# Nanobody substitutions at the β-sheet face of CopZ

An exposed β-sheet poses a mixed chemical problem for a binder. Nonpolar side chains lie beside charged ones, and any polar group that loses its water on binding needs a new hydrogen-bond partner. The target here is the copper chaperone CopZ from an unclassified Desulfotomaculum, possibly one domain of the full protein, and the binder is a 124-residue nanobody.

Target sequence: MAGQQTISLKVSGMSSMHCRAAVQDALTGIAGVKFAEVNLDQGKATVVFDPEVATVDKMREAIKQSGFEVV

Starting nanobody: QVQLVESGGSLVQPGGSLRLSCAASGRITSDFIIGWFRQAPGKEREFVAAISLSTGNINYADSAKGRFTLSRDNTKNTVYLQMNSLKPDDTAVYYCAAIDQSPDGDYGEVDTYWGQGTQVTVSS

The two are predicted to dock like this:
């Protein structure tokens, strides 16, 4: 569908379910992000978003502001 | 290749219930997320509910919490969305989606597979 893209981001420093929830909330709070799932064990965040509204740089910044490393 | 076939969309009265099914076939691995999105006329497609096959985590949109239940058949690659207490605002085409979280090589863009959609209409 137009205006829809999915990306996988590497996130390190997550050690608990509270960390997962924090990253997931930070991502879903970005305008244009439609869905986010954080896999704690694999250190991955999977994000469905509108690339005309949300940017990967904003996602990276939101994760860093939550206190985690992102690649 | 992954194929998704939705079924169960219908016309129902407010307060009614429907069960949507998504049959997934092809190369489905434990790295997939399978779930539901919906799109009402003139609106953007929005998230409803999804399950991660690797973690078993289920996520619901705020609009679905308490009314919709996502489940999967342990013997099939089939995901169900039980929709209760339906409202006119739930009227939409419901799409099944399968997200392959395992990108080739480095992190980046990953494939999402979509079904054809099934129409749900809640009308008084």
């Amino acid at each position: 569908m137009a205006g829809q893209q999915t990306i996988s981001l590497k996130v390190s420093g997550m050690s608990s379910m509270h960390c997962r929830a924090a990253v997931q909330d930070a991502l879903t709070g970005i305008a244009g992000v439609k869905f986010a799932e954080v896999n704690l064990d694999q250190g991955k965040a999977t994000v469905v978003f509108d690339p005309e509204v949300a940017t990967v740089d904003k996602m990276r910044e939101a994760i860093k502001q939550s206190g985690f490393e992102v690649v | 290749q992954v194929q998704l076939v939705e079924s169960g969309g219908s016309l129902v009265q407010p307060g009614g219930s429907l069960r949507l099914s998504c049959a997934a076939s092809g190369r489905i691995t434990s790295d997939f997320i399978i779930g539901w999105f919906r799109q009402a006329p003139g609106k953007e497609r929005e998230f409803v509910a999804a399950i991660s096959l690797s973690t078993g985590n289920i996520n619901y949109a705020d609009s679905a919490k308490g009314r919709f239940t996502l489940s999967r058949d342990n013997t099939k690659n089939t995901v169900y969305l039980q929709m209760n207490s339906l409202k006119p605002d739930d009227t939409a085409v419901y799409y099944c989606a399968a997200i392959d979280q395992s990108p080739d090589g480095d992190y980046g863009e990953v494939d999402t597979y979509w079904g054809q959609g099934t129409q749900v209409t809640v009308s008084s």

All structures and binding effects here are model predictions, and experiments might show something different. Numbering runs sequentially along each chain, not by an antibody scheme. Every substitution is in the binder, and each variant is compared with the parent sequence, the best design up to that point.

At the start, binder residues from the framework and all three CDR loops gather around target Phe35. CDR2 meets target Glu37, while CDR3 pairs with the strand carrying target Thr6 and Ser8.

## Tyr107→Leu + Val110→Phe

In CDR3, Tyr107 lies against target Ser8, Leu9, Lys10 and Lys44, and Val110 packs and pairs backbones with target Thr6. The predicted effect is negative. The variant has no reliable placement on the target, so lost aromatic surface at 107 and added bulk at 110 are both possible causes.

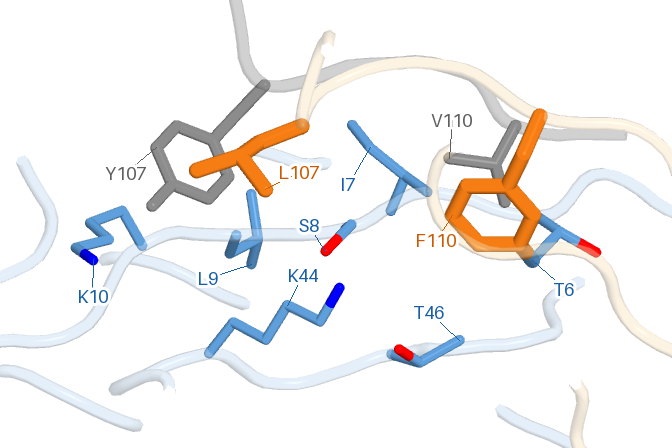
Tyr107→Leu + Val110→Phe near target Thr6, Ser8 and Lys10, with old side chains gray, new ones orange and target residues blue. In every panel, a dashed line is a polar contact in that particular model; the description keeps to bonds found in a majority of the models.

## Ala50→Trp + Ile99→Tyr

Ala50 in CDR2 and Ile99 in CDR3 both touch target Phe35. The modelled interface deteriorates sharply, and no dependable binding mode emerges. The larger rings may overfill the space around the target's phenyl group.

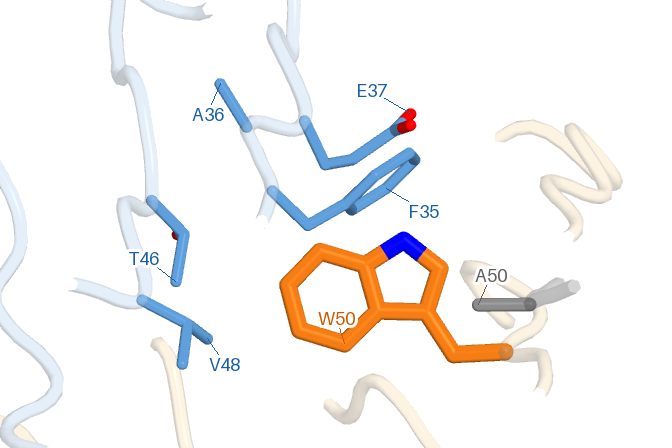
Ala50→Trp beside target Phe35, Ala36 and Glu37.

## Ser52→Asp + Gly108→Val

Ser52 in CDR2 rests against target Glu37, and Gly108 in CDR3 pairs backbones with target Ser8. The prediction is essentially unchanged, and the parent sequence stays. Val108 preserves the pairing, but Asp52 brings a like charge near target Glu37, and binder Tyr107 loses some packing. A new salt bridge from binder Asp104 to target Lys10 may help offset these costs.

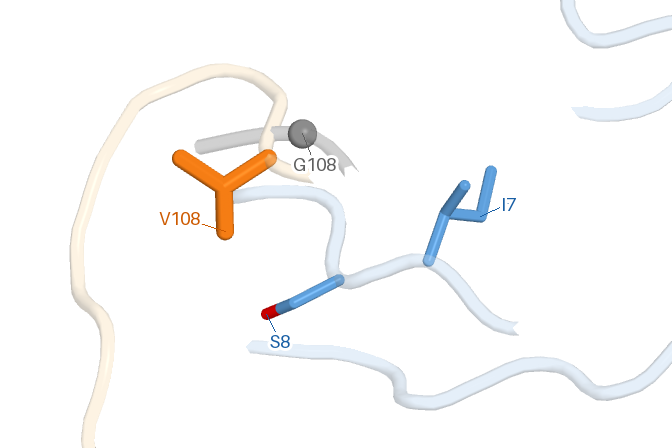
Gly108→Val next to target Ile7 and Ser8.

## Ile58→Gln + Gln101→Met

Ile58 in CDR2 has no consistent target contact. Gln101 in CDR3 packs and hydrogen-bonds with target Thr46, and has a backbone hydrogen bond to target Lys44. The modelled interface improves, and both substitutions enter the parent sequence.

Met101 keeps the bond to target Lys44 and packs against target Glu37 and Thr46, while Gln58 only grazes target Phe35. A flexible nonpolar chain may cover the carbon atoms of this patch better than an amide does, though the pair is not tested separately. Framework contacts also shift, and the following comparisons start from this adjusted pose.

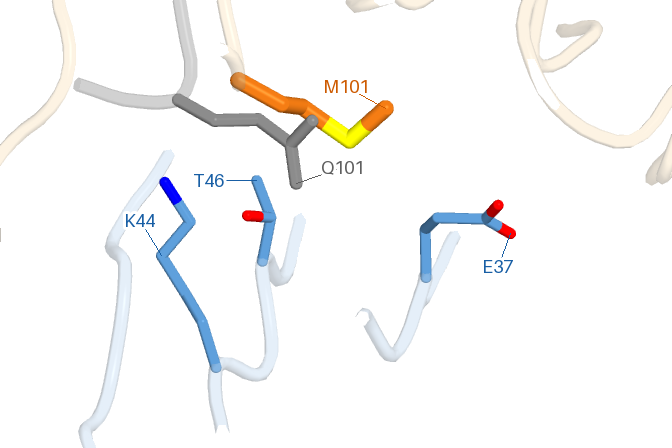
Gln101→Met among target Glu37, Lys44 and Thr46.

## Thr55→Leu + Asp104→Asn

Thr55 in CDR2 packs and hydrogen-bonds with target Glu37, and Asp104 in CDR3 touches target Gln42. This pair is computed to be strongly unfavorable, with no trustworthy pose. Leucine cannot donate a side-chain hydrogen bond and asparagine lacks the negative charge, so either loss could matter.

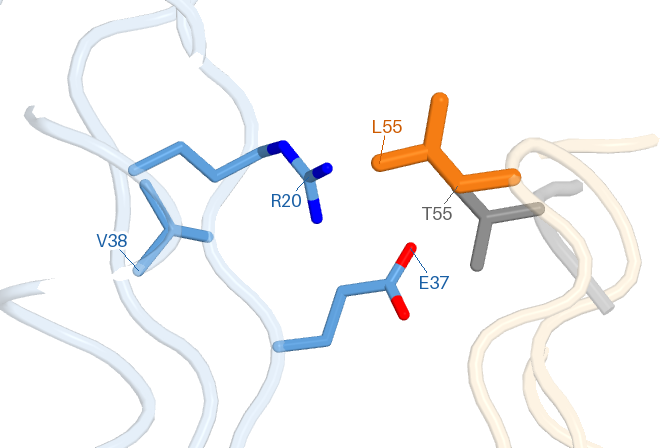
Thr55→Leu near target Arg20, Glu37 and Val38.

## Asn57→Met + Gly108→Ile

Asn57 in CDR2 hydrogen-bonds to target Glu37, while Gly108 pairs with target Ser8. The variant comes out far behind in the prediction and cannot be placed with confidence. Since branched valine was tolerated at 108 in an earlier pair, suspicion leans toward the lost amide at 57.

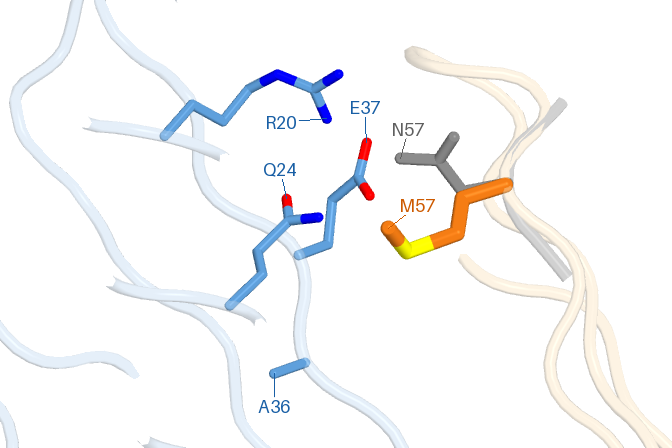
Asn57→Met, overlaid on the parent's pose, near target Arg20, Gln24, Ala36 and Glu37.

## Asn57→Ser + Asp106→Asn

Asn57 bonds to target Glu37, and Asp106 in CDR3 only brushes target Ser8 and Lys44. In silico, the variant underperforms by a wide margin. Asn106 remains peripheral, but Ser57 has no stable contact, and binder Ser52 also loses its hydrogen bond to target Glu37. Serine may be too short to sustain this polar network.

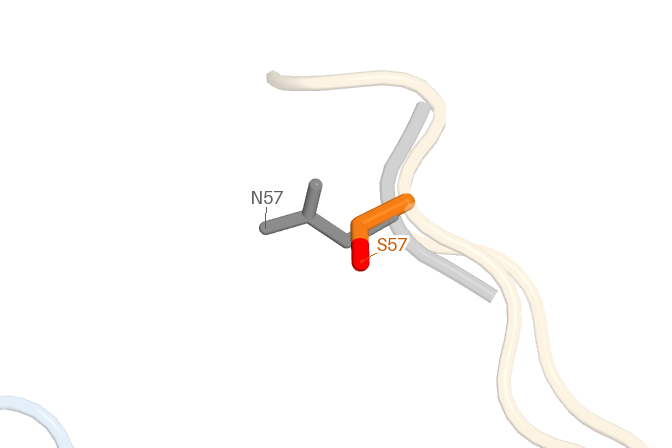
Asn57→Ser, with the parent overlaid on the new pose and no target residue close enough to draw.

## Ile51→Phe + Ser52→Glu

In CDR2, Ile51 lightly touches target Phe35, and Ser52 hydrogen-bonds to target Glu37. The predicted effect is strongly negative. Phe51 finds no lasting contact, and Glu52 presses its negative charge against target Glu37. Repulsion alone is an incomplete explanation, because the earlier aspartate variant held level; the longer chain or the added ring may contribute.

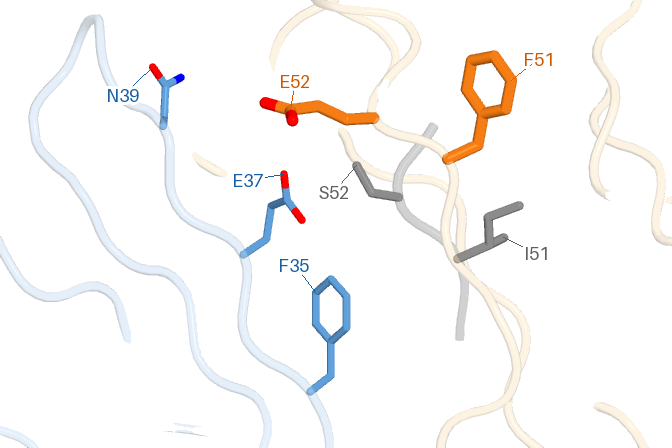
Ile51→Phe + Ser52→Glu near target Phe35, Glu37 and Asn39.

## Asn57→Arg + Tyr107→Asp

Asn57 bonds to target Glu37. Tyr107 packs on target Ser8, Leu9, Lys10 and Lys44 and hydrogen-bonds to the backbone of target Gln42. The modelled interface deteriorates markedly.

Arg57 forms a salt bridge with target Glu37, touches target Gln24 and bonds to the backbone of target Ala36. However, Asp107 makes only glancing contact, and binder Val110 loses its backbone pairing with target Thr6. The new ion pair apparently cannot compensate for a loosened CDR3.

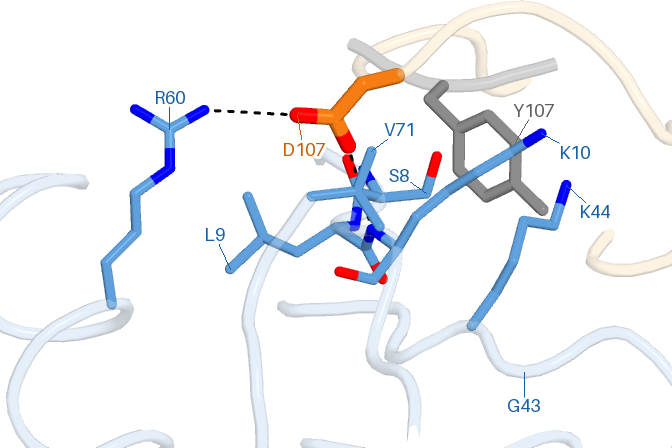
Tyr107→Asp near target Ser8, Leu9, Lys10 and Lys44.

## Ile33→Asp + Asp104→His

Ile33 in CDR1 packs against target Phe35, and Asp104 against target Gln42. The variant falls far behind in the prediction, without a credible pose. A carboxylate is probably a poor neighbor for the phenyl ring, although the change at 104 could also be responsible.

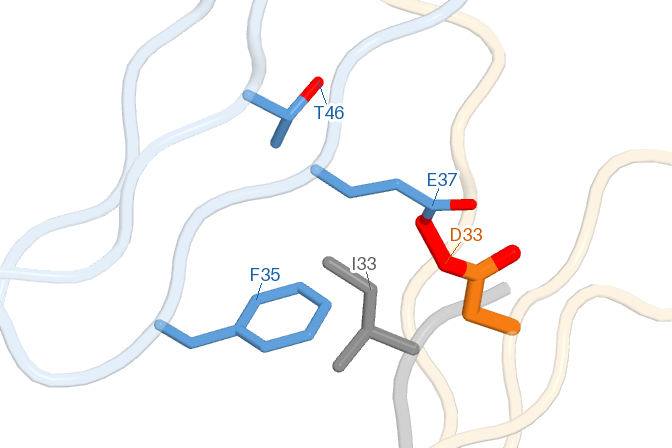
Ile33→Asp near target Phe35, Glu37 and Thr46.

## Ser54→Ile + Glu109→Lys

Ser54 in CDR2 skims target Glu37, and Glu109 in CDR3 skims target Gln5, Thr6 and Ile7. The combination is computed to be unfavorable. Both new residues make the same faint contacts as before, so the contacts do not explain the result.

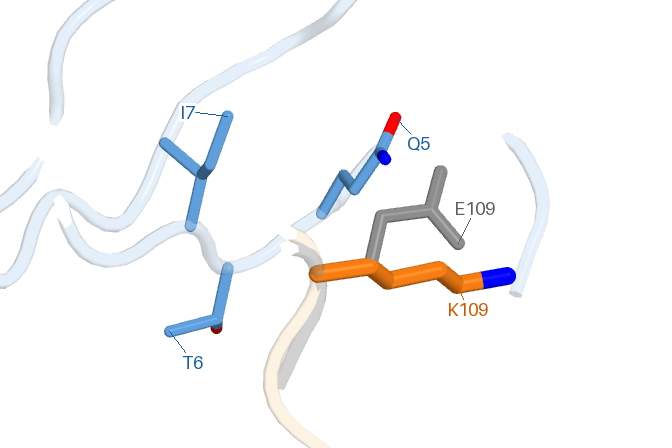
Glu109→Lys alongside target Gln5, Thr6 and Ile7.

## Gln58→Val + Asp104→Lys

Gln58 grazes target Phe35, while Asp104 touches target Gln42. The variant underperforms badly in silico, and its position on the target is unresolved. Asparagine, histidine and lysine at 104 have now all accompanied this outcome. The aspartate may support the loop's shape or complement the target's lysines.

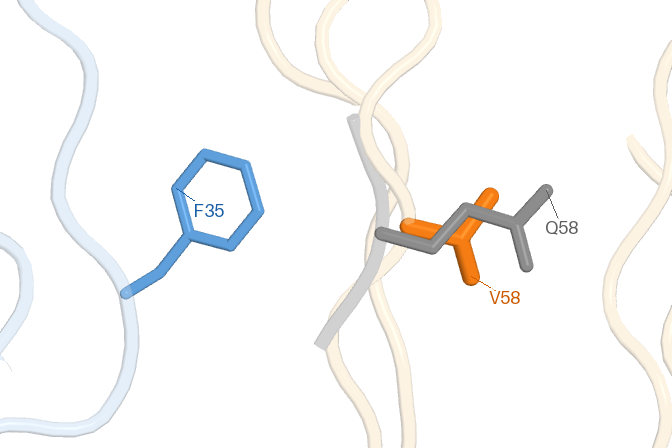
Gln58→Val, overlaid on the parent's pose, beside target Phe35.

## Asp106→Ser + Tyr107→Pro

Asp106 lies at the fringe of target Ser8 and Lys44, and Tyr107 covers those residues along with target Leu9 and Lys10. The predicted effect is large and negative, with no reliable complex. Proline removes the ring and constrains the backbone, which could disturb the adjacent strand pairing.

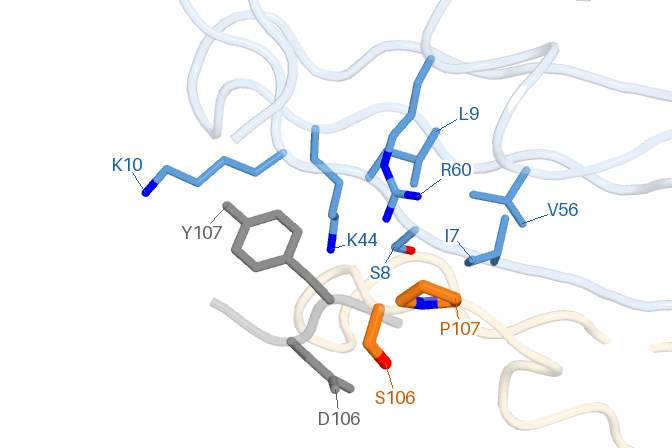
Asp106→Ser + Tyr107→Pro, overlaid on the parent's pose, near target Ser8, Lys10 and Lys44.

## Ser52→Arg + Tyr107→Phe

Ser52 hydrogen-bonds to target Glu37, and Tyr107 adds a bond to the backbone of target Gln42 to its broad packing. The modelled interface deteriorates severely. Arg52 gains a salt bridge with target Glu37, but Phe107 retains only the contact with target Leu9. The tyrosine hydroxyl may help seat the ring, and position 52 may suit short side chains better than long ones of either charge.

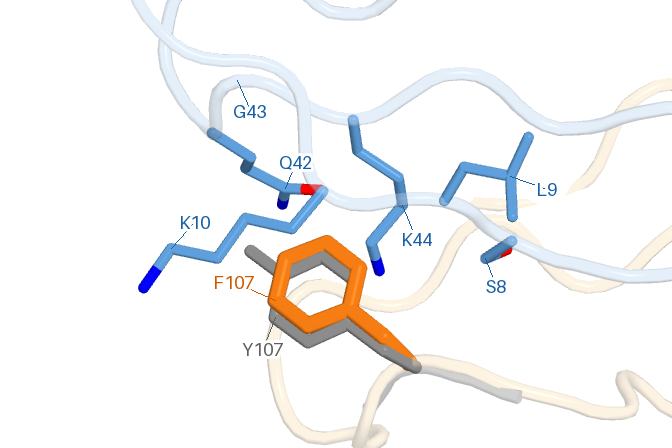
Tyr107→Phe among target Ser8, Leu9, Lys10, Gln42 and Lys44.

## Asn59→Ser + Pro103→Trp

Asn59 in CDR2 packs on target Phe35 and bonds to the backbone of target Lys34. Pro103 in CDR3 has a backbone hydrogen bond to target Lys44. This variant comes out behind in the prediction. Those interactions persist and Trp103 reaches target Ser8, but binder Tyr107 loses its contacts with target Ser8 and Gln42. The indole may be displacing the tyrosine.

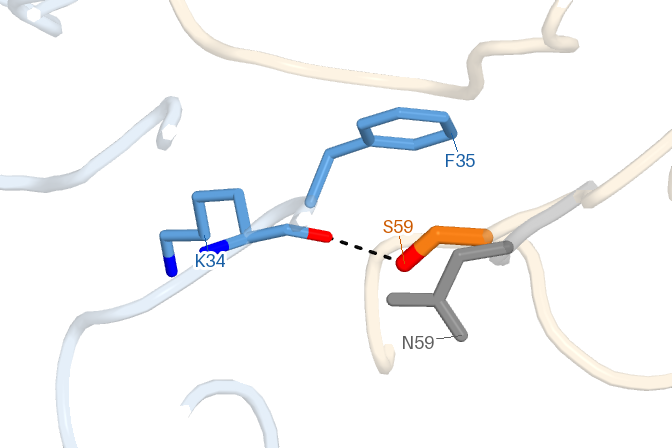
Asn59→Ser beside target Lys34 and Phe35.

## Ser54→Arg + Glu109→Pro

Ser54 has only slight contact with target Glu37, as does Glu109 with target Gln5, Thr6 and Ile7. The variant outperforms the parent sequence in silico, and both substitutions are carried forward. Arg54 packs against target Asn39, while Pro109 remains marginal at target Thr6 and Ile7. Arginine's reach may extend the interface, and proline may stiffen CDR3 between its strand-pairing residues, but neither effect is isolated.

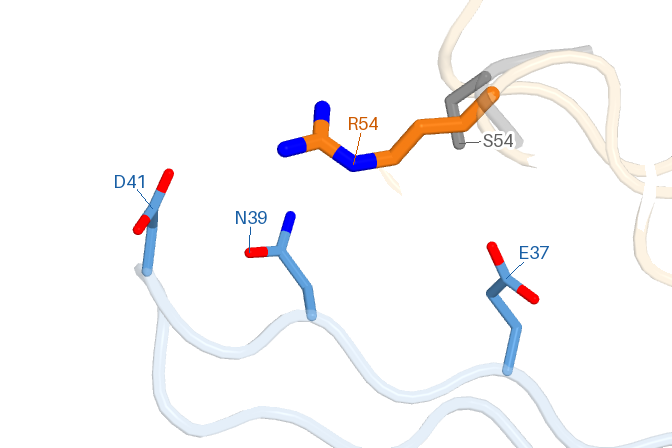
Ser54→Arg near target Glu37, Asn39 and Asp41.

## Asn57→Thr + Ser102→Tyr

Asn57 now packs on target Phe35 and hydrogen-bonds to target Glu37 and the backbone of target Ala36. Ser102 in CDR3 has a backbone hydrogen bond to target Gln42. The predicted effect is negative.

Tyr102 bonds to target Arg20 and Glu37 and touches target Asn39. Thr57, however, merely brushes target Phe35, and binder Ser52 and Thr55 lose their hydrogen bonds to target Glu37. Disruption of the CDR2 network probably outweighs the new contacts.

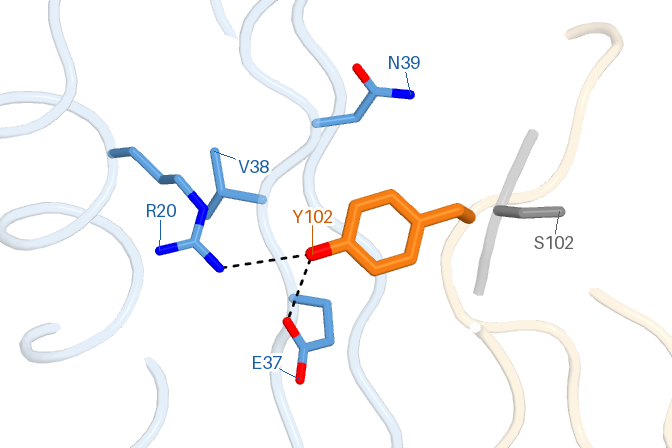
Ser102→Tyr near target Arg20, Glu37 and Asn39, with the parent overlaid on the new pose.

## Arg54→Ser + Tyr107→Asp

Arg54 rests on target Asn39, and Tyr107 spans target Ser8, Leu9, Lys10, Gln42 and Lys44. The pair is computed to be highly unfavorable. Ser54 hydrogen-bonds to target Glu37, while Asp107 touches target Leu9 and bonds to the backbone of target Lys10. Aspartate again covers less of the site than tyrosine, a likely cost, though the loss of Arg54 may add to it.

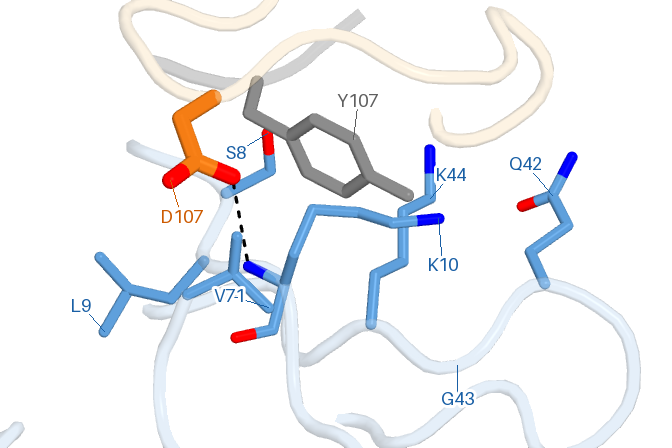
Tyr107→Asp among target Ser8, Leu9, Lys10, Gln42 and Lys44.

## The resulting design

The best design carries Ser54→Arg + Ile58→Gln + Gln101→Met + Glu109→Pro. It comes out far ahead of the starting nanobody in the prediction, with moderate confidence in the modelled interface.

Final nanobody: QVQLVESGGSLVQPGGSLRLSCAASGRITSDFIIGWFRQAPGKEREFVAAISLRTGNQNYADSAKGRFTLSRDNTKNTVYLQMNSLKPDDTAVYYCAAIDMSPDGDYGPVDTYWGQGTQVTVSS

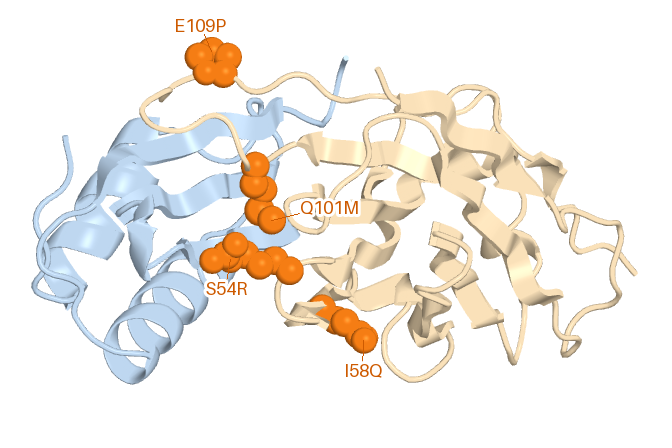
The final complex, with the target pale blue, the binder pale orange and side chains that differ from the start as orange spheres.

## What the predictions favor at this site

Around target Phe35, the predictions favor modest nonpolar side chains, such as binder Ile33 and Ala50, over large rings or a carboxylate. At target Glu37, they favor short, neutral hydrogen-bond donors: binder Ser52, Thr55 and especially Asn57. Variants that make arginine salt bridges from 52 or 57 fare worse. Binder Met101 suits the patch at target Glu37 and Thr46, and Arg54 reaches target Asn39.

In CDR3, the favored arrangement has binder Gly108 and Val110 pairing backbones with target Ser8 and Thr6, with proline between them. Binder Tyr107 supplies both a broad ring and a hydroxyl near target Lys10, Gln42 and Lys44, and Asp104 stays acidic. Every variant that replaces binder Asn57, Asp104 or Tyr107 underperforms in silico. Because substitutions always come in pairs, these preferences remain inferences, but they argue against trading such residues away for a new contact elsewhere.